# Designing a minibinder against a PHA accumulation regulator domain

The target is a bacterial PHA accumulation regulator DNA-binding N-terminal domain-containing protein.

Target sequence: MLEEKGTLPFGIERDGAVHRKYTLREQLVCDAIEVFDSDDAERAGKSDSFFGVCVMAQRLSVDGIPQEEITTALLMTMRQTDFNELAAADKRLEEKRRTFRGAAEAAAKAPDSVGEAGA

Starting binder sequence: SDDDVVDIIKFAMKHIISEPEVAEEFREFLRTNPPTLANIVRFLQEKGNASPEYRAELEEFAKRA

Modelled complex:
């Protein structure tokens, strides 16, 4: 699974401490399904920007913050500068995904192994 | 592709989430069927609404399936 790591310029405050180190994983089909199952679904259907925040919340982890606290509501309160860092990480993930897909397509064109594809 | 499946789920959020009975049927469908573009298009063609906007957008997804 592809991911990007980085540091939020300002960070998220929790219990008097500021948390800045994050990991953003690639988007999975389950992320959209989870948004559909959530209380945010109706708003996410009406706003691509809001849908993007909902999916980001599924994909983001921040060192020192429990995953259940990384919610759409929390992300909606982030400083714009911190959210821009996440958007940049997402862009780097998309670049990685395109490169990885290109390599996988090249490997798939390799001659089918008669007796070598046993896995 | 995975992008197409995400896009059609967003389409469902736009058009069917406000119809509670259809939305719950879709949730059950997603629990019990592979979430492929073809499967989801078929569900939405059978259970969705009749509005021209809905049908036109769904036809575009059907062409990609």
């Amino acid at each position: 699974m592809l991911e990007e790591k980085g540091t939020l310029p300002f960070g998220i405050e929790r219990d008097g401490a500021v948390h800045r180190k994050y990991t953003l994983r690639e988007q999975l089909v389950c992320d959209a399904i989870e948004v559909f199952d959530s209380d945010d679904a109706e708003r996410a259907g009406k706003s691509d920007s809001f849908f993007g925040v909902c999916v980001m919340a599924q994909r983001l982890s921040v060192d020192g913050i429990p995953q259940e606290e990384i919610t759409t509501a929390l992300l909606m309160t982030m400083r714009q500068t911190d959210f821009n860092e996440l958007a940049a990480a997402d862009k780097r993930l998309e670049e990685k995904r395109r490169t990885f897909r290109g390599a996988a397509e090249a490997a798939a064109k390799a001659p089918d192994s008669v007796g070598e594809a046993g896995a | 592709s995975d992008d197409d499946v995400v896009d059609i789920i967003k389409f469902a959020m736009k058009h069917i989430i406000s119809e509670p009975e259809v939305a719950e049927e879709f949730r059950e469908f997603l629990r019990t069927n592979p979430p492929t573009l073809a499967n989801i298009v078929r569900f939405l063609q059978e259970k969705g609404n009749a509005s021209p906007e809905y049908r036109a957008e769904l036809e575009e997804f059907a062409k990609r399936a």

All structures and binding outcomes described here come from computation, and none has been measured.

## V6F

In the starting design, our first reference, binder residue V6 sits in helix 1 and rests against the target's F51. The mutation replaces this small, branched side chain with an aromatic ring.

The modelled interface improves, and the mutant becomes the reference. F6 keeps the contact with F51 and also reaches the target's Q27, D31, A32 and V55. Elsewhere, binder M13 picks up target G45, while binder L30 and P35 lose their contacts with I33 and V29, respectively. The ring probably fills a partly hydrophobic hollow that valine is too short to occupy.

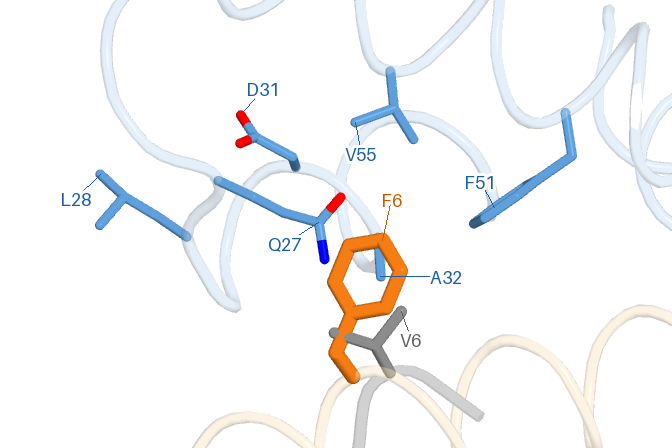
V6F beside Q27, L28, D31, A32, F51 and V55, with the old side chain in gray, the new one in orange and target residues in blue. The close-ups each come from a single predicted structure, whose polar contacts are dashed; the text counts only contacts that most of the models share.

## I17A

Binder I17 lies in the loop after helix 1, touching the target's F36, A41 and E42. Alanine trims it to a methyl group.

With this mutation the modelled interface improves, so I17A joins V6F in the reference. A17 still meets F36 and A41, and the contact with E42 passes to the neighbouring binder residue, S18. A smaller side chain may let the loop settle more comfortably against the target.

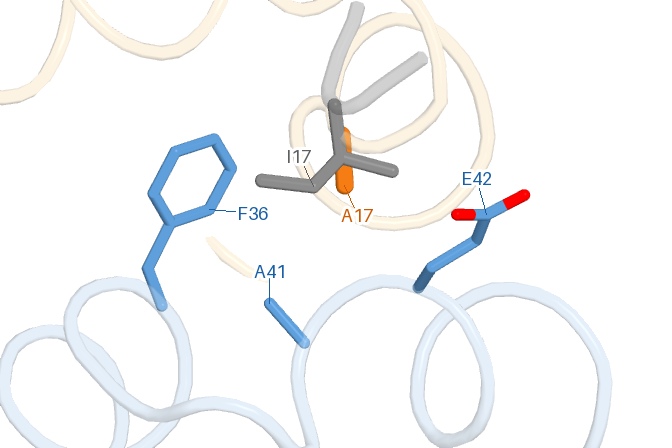
I17A with the target's F36, A41 and E42.

## R55E

This mutation reverses a charge in binder helix 4, where R55 makes no lasting contact with the target.

The modelled interface is essentially unchanged, and the reference keeps arginine. E55 does not engage the target either, which likely explains why the sign of the charge matters so little here.

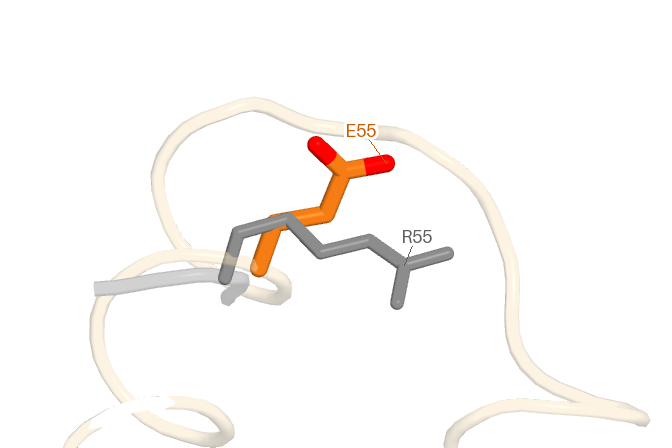
R55E, with no target residue near enough to be drawn.

## S18R

Binder S18, in the loop, lies against the target's acidic E42. Arginine brings a long, positively charged side chain to this spot.

The modelled interface deteriorates, and serine stays. R18 touches E42, but no salt bridge appears. Perhaps the flexible side chain is costly to accommodate without a well-aligned charge pair in return. Placing opposite charges close together does not guarantee a useful interaction.

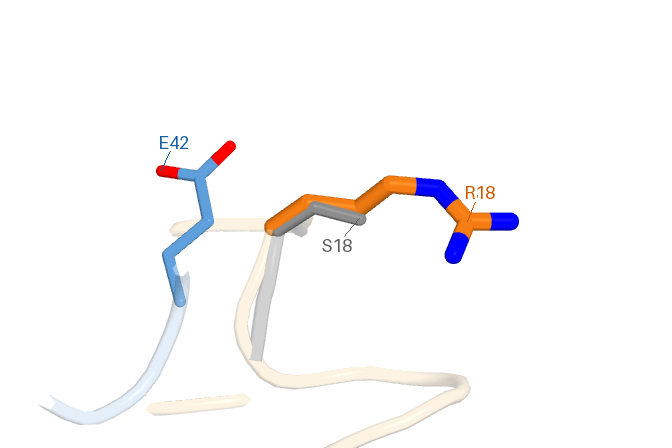
S18R next to the target's E42.

## A12K

A12, in binder helix 1, only grazes the target's F36. The mutant carries a long, charged lysine in its place.

Here the modelled interface deteriorates sharply, and the mutation is dropped. The binder can no longer be placed on the target with confidence, so there are no new contacts to interpret. One possibility is that lysine crowds the hydrophobic packing around F36 or within the binder itself.

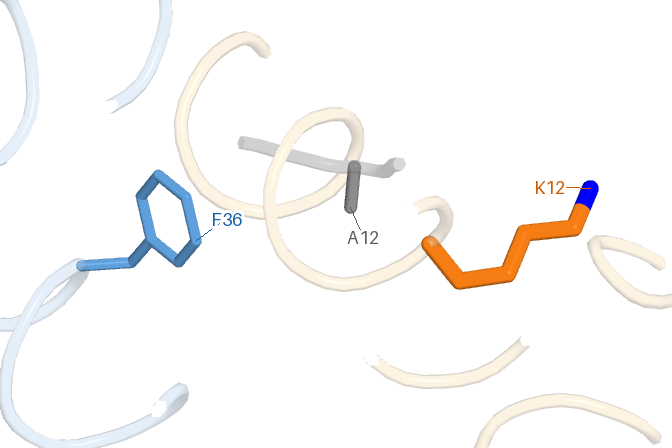
A12K near the target's F36.

## P35F

In the current reference, binder P35 sits in a loop and leans on the target's I33. Phenylalanine offers more hydrophobic surface but lacks proline's hold on the backbone.

The result is a large deterioration of the modelled interface, so proline is retained. F35 still touches I33, and the contacts alone do not explain the loss. Proline may be needed to shape the loop.

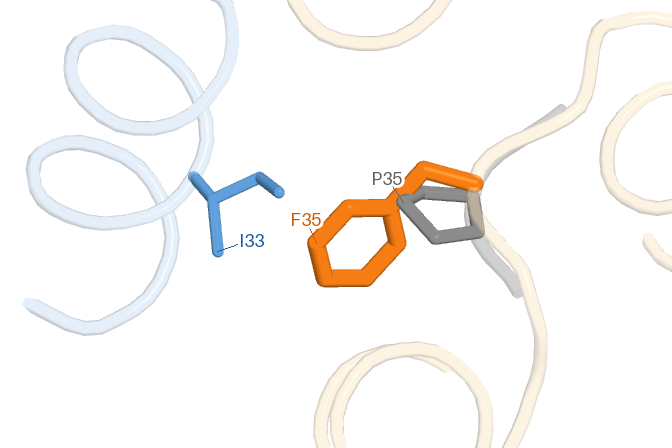
P35F against the target's I33.

## D2N

Near the start of binder helix 1, D2 just brushes the target's V29. Asparagine has nearly the same shape without the negative charge.

The modelled interface holds about steady, and the reference remains as it is. N2 rests more definitely on V29, but a polar amide presumably gains little from lying against a valine at the edge of the site.

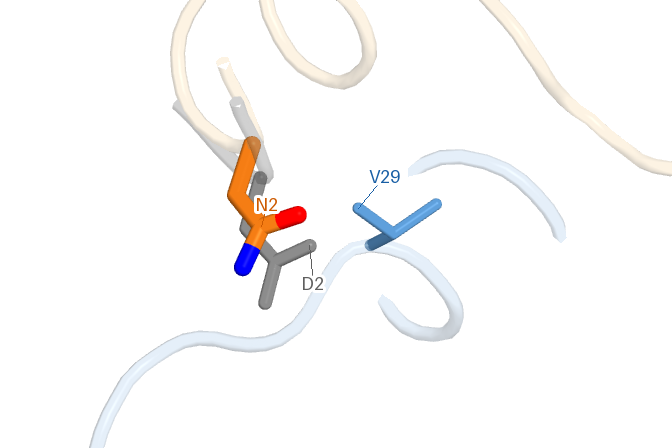
D2N with the target's V29.

## I9L

Binder I9, in helix 1, sits against the target's A32 and I33. Leucine has the same atoms but branches one carbon farther from the backbone.

The modelled interface deteriorates markedly, and I9 is kept. L9 retains A32 but loses I33, while binder P35 gains a contact with V29. This patch seems to select for shape as well as hydrophobicity: in tight packing, moving a single methyl group can leave a gap on one side and crowding on the other.

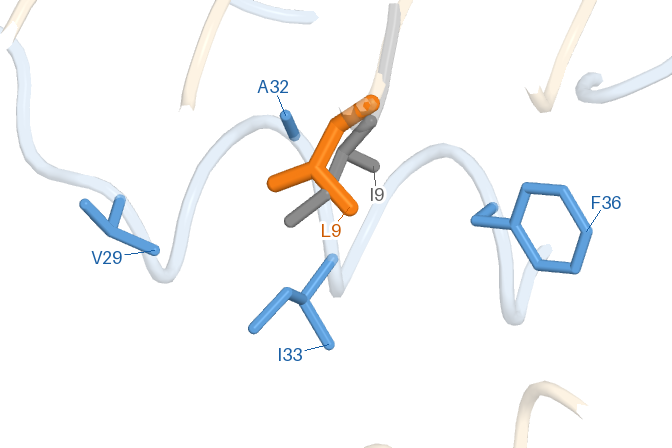
I9L among the target's V29, A32, I33 and F36.

## R27Y

From binder helix 2, R27 donates a hydrogen bond to the backbone of target F36 and lies against both F36 and D37. The mutation substitutes tyrosine's ring and hydroxyl.

A steep deterioration of the modelled interface follows, with no reliable placement of the binder, and arginine stays. Its value probably comes from combining a flexible stem that can lie along F36 with a positive tip that suits the backbone carbonyl and the acidic D37. Tyrosine is stiffer and uncharged.

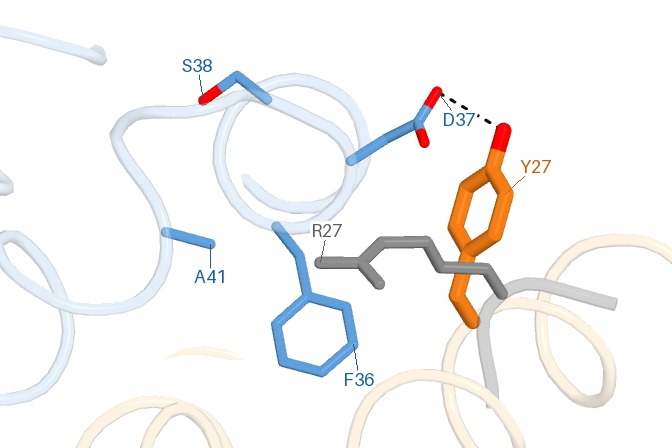
R27Y with the target's F36, D37, S38 and A41.

## F26L

Binder F26, also in helix 2, contacts the target's F36. Leucine is likewise hydrophobic, but smaller and not aromatic.

The modelled interface deteriorates greatly, leaving the reference unchanged. L26 itself still touches F36, yet binder I16, A17 and A23 all lose contact with it. This suggests that the F26 ring helps organize a whole cradle around the target's phenylalanine, so a mutation here also affects its neighbours.

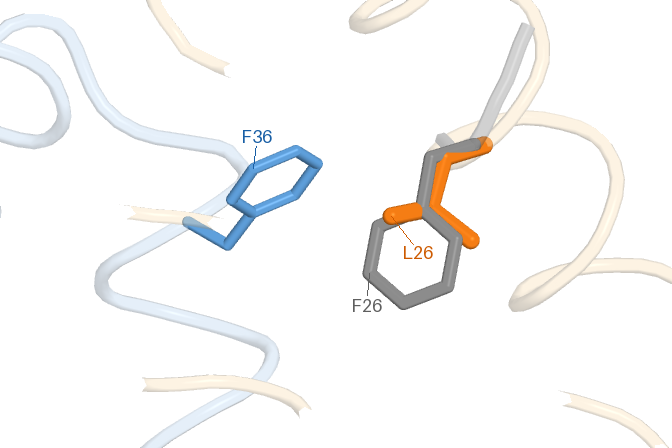
F26L beside the target's F36.

## P35E

This mutant returns to binder P35, the loop residue resting on target I33, and introduces a negatively charged glutamate.

Again the modelled interface deteriorates severely, this time without a trustworthy bound arrangement, and the mutation is discarded. A carboxylate is a poor partner for isoleucine, but that cannot account for the result with phenylalanine. The loss of proline's compact, rigid ring is the more plausible shared cause.

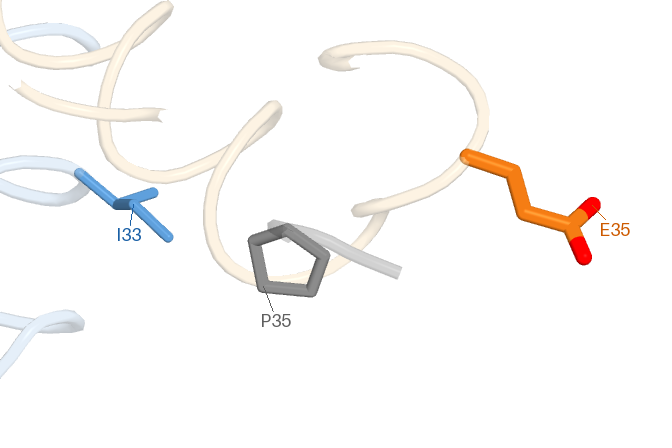
P35E laid onto the earlier design's pose, with the target's I33.

## V5F

Binder V5, in helix 1, touches the target's V29. The mutation is the same valine-to-phenylalanine exchange made next door at position 6.

At this position the modelled interface deteriorates substantially, so valine remains. F5 keeps V29 and extends to I33, but binder I9 loses its own contact with I33. The ring appears to displace existing packing instead of filling empty space. Both this mutant and I9L separate position 9 from I33, which hints that the pairing matters.

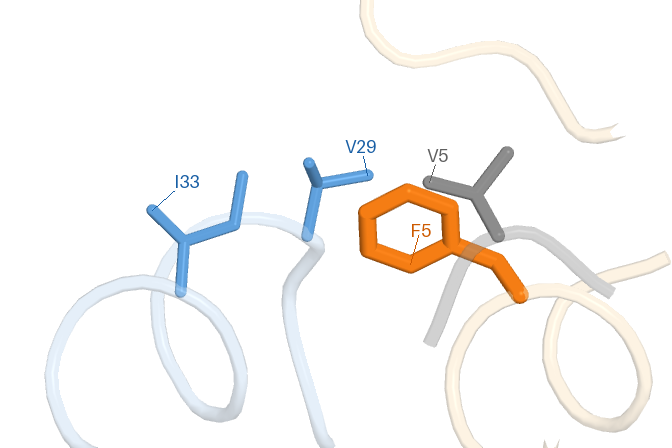
V5F with the target's V29 and I33.

## F6M

In the present reference, binder F6 nestles among the target's Q27, A32, F51 and V55. Methionine replaces the ring with a flexible hydrophobic chain.

The modelled interface deteriorates by a wide margin, and F6 stays. M6 reaches Q27, A32 and F51 but misses V55. Binder V5 also loses V29, and the contact with target G45 shifts from M13 to K14. Methionine probably fills the hollow less completely than a broad ring, letting helix 1 sit differently.

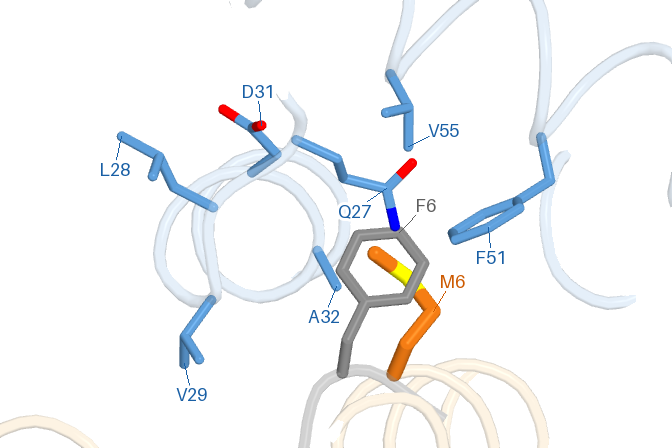
F6M with the target's Q27, L28, V29, D31, A32, F51 and V55.

## D3Q+K10A+A23Q

In binder helix 1, D3 forms a salt bridge with target R97, while K10 forms one with D48 and also lies against F51. In helix 2, A23 touches target F36. The mutant neutralizes both charges and enlarges the alanine.

The modelled interface deteriorates drastically, and none of the mutations is carried forward. No dependable model of the complex emerges. Losing the salt bridges could be responsible, as could crowding F36 with glutamine, but the mutations arrive together and their effects cannot be separated.

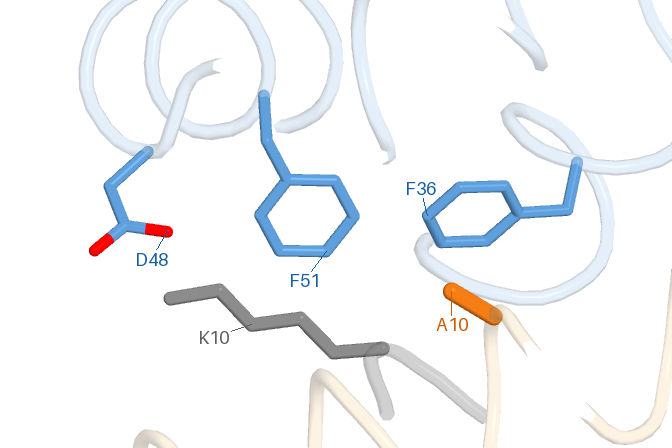
K10A, from the combined mutant, with the target's F36, D48 and F51 drawn.

## F6N

Binder F6, whose ring touches the target's Q27, A32, F51 and V55, now gives way to a small, polar asparagine.

The modelled interface deteriorates heavily, and the reference keeps phenylalanine. N6 makes a hydrogen bond to Q27 and still touches F51, but it loses A32 and V55. Binder V5 loses V29 and M13 loses A41 and G45, while K14 gains G45 and P35 gains V29. The hydrogen bond apparently cannot repay the lost hydrophobic packing. Taken together, valine, methionine and asparagine suggest that this site favors a large, flat ring that reaches V55.

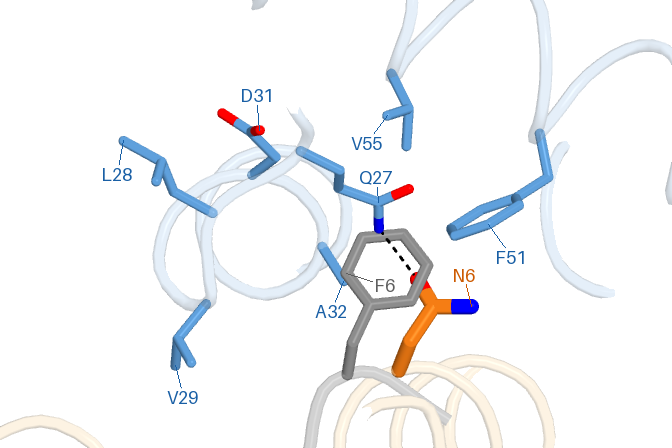
F6N with the target's Q27, L28, V29, D31, A32, F51 and V55.

## H15Y+E19I+E25A

Binder H15 lies in helix 1, E19 in the following loop and E25 in helix 2, and none has a persistent contact with the target. Together the mutations remove two negative charges and add hydrophobic character.

The modelled interface improves, and this mutant becomes the reference. The new side chains make no lasting target contact either, so direct contacts do not explain the gain. They might steady the binder's fold or reduce repulsion from the acidic residues around the target site. No single mutation can be credited.

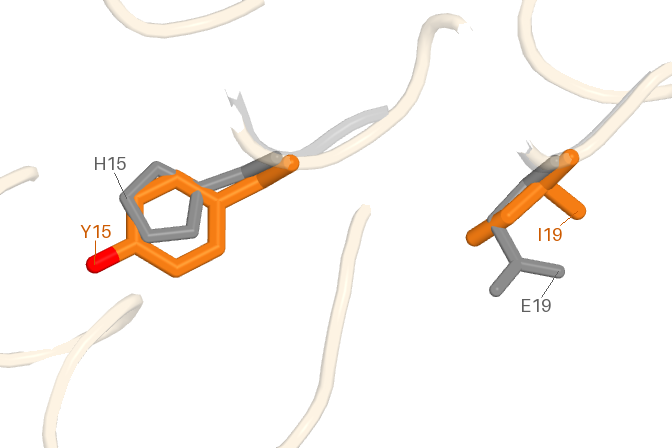
H15Y and E19I, with no target residue close enough to be shown.

## F26I

In the new reference, binder F26 still rests against the target's F36. This mutation tries isoleucine, a hydrophobic side chain branched close to the backbone.

The modelled interface deteriorates profoundly, and the binder's position becomes uncertain, so F26 is retained. With leucine and isoleucine both faring poorly, the likely requirement is the size and flat shape of the aromatic ring.

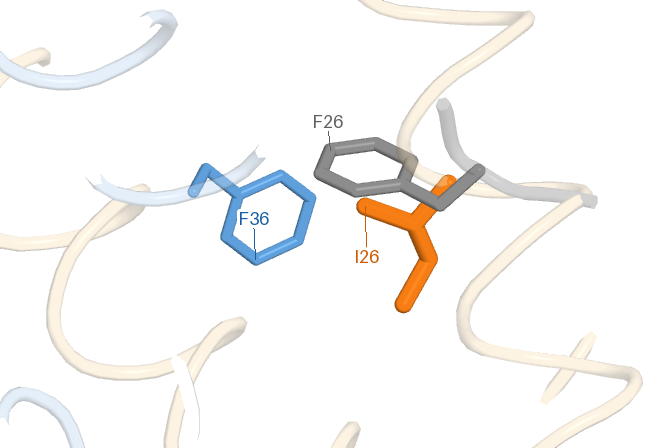
F26I next to the target's F36.

## The final design

The best design overall carries V6F+H15Y+I17A+E19I+E25A. Its modelled interface is confidently predicted and greatly improved over that of the starting design.

Final binder sequence: SDDDVFDIIKFAMKYIASIPEVAEAFREFLRTNPPTLANIVRFLQEKGNASPEYRAELEEFAKRA

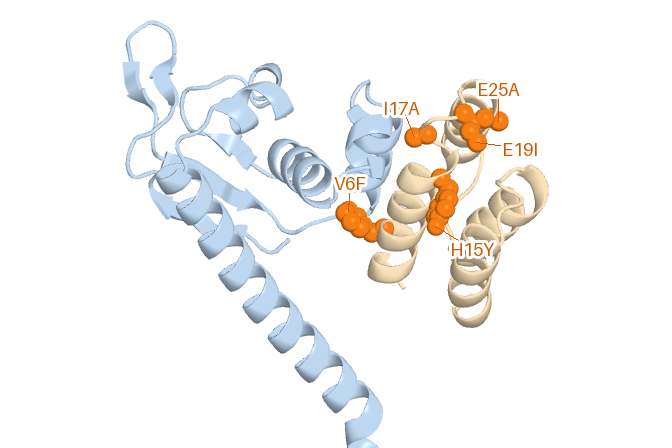
The whole final complex, with the target in pale blue, the binder in pale orange and side chains that differ from the start as orange spheres.

## What this target wants from a binder

The predictions favor a closely fitted hydrophobic interface built around the target's F36 and F51. Beside F51, binder position 6 does best with a phenylalanine that reaches V55. Target F36 is surrounded by binder I9, M13, I16, A17, A23, F26 and R27, with the aromatic ring preferred at 26 and isoleucine at 9, where it also meets A32 and I33. M13 spans both target phenylalanines, and L30 touches I33, although neither binder residue is tested by mutation.

Charged residues border this packing in the final model. Binder R27 hydrogen-bonds to the F36 backbone and, like R31, forms a salt bridge with target D37. Binder K10 pairs with D48, and D3 with R97 and R101. Of these, only R27 is tested alone, and arginine is strongly preferred to tyrosine.

The predictions also favor keeping binder positions 5, 12, 17 and 18 small and retaining proline at 35. They argue against adding bulk where packing already exists, trading hydrophobic contact for a lone hydrogen bond, and treating hydrophobic side chains as interchangeable. Positions 2 and 55 tolerate the charge changes tried, while the combined mutations at 15, 19 and 25 show that residues outside the contact surface can still improve the modelled interface.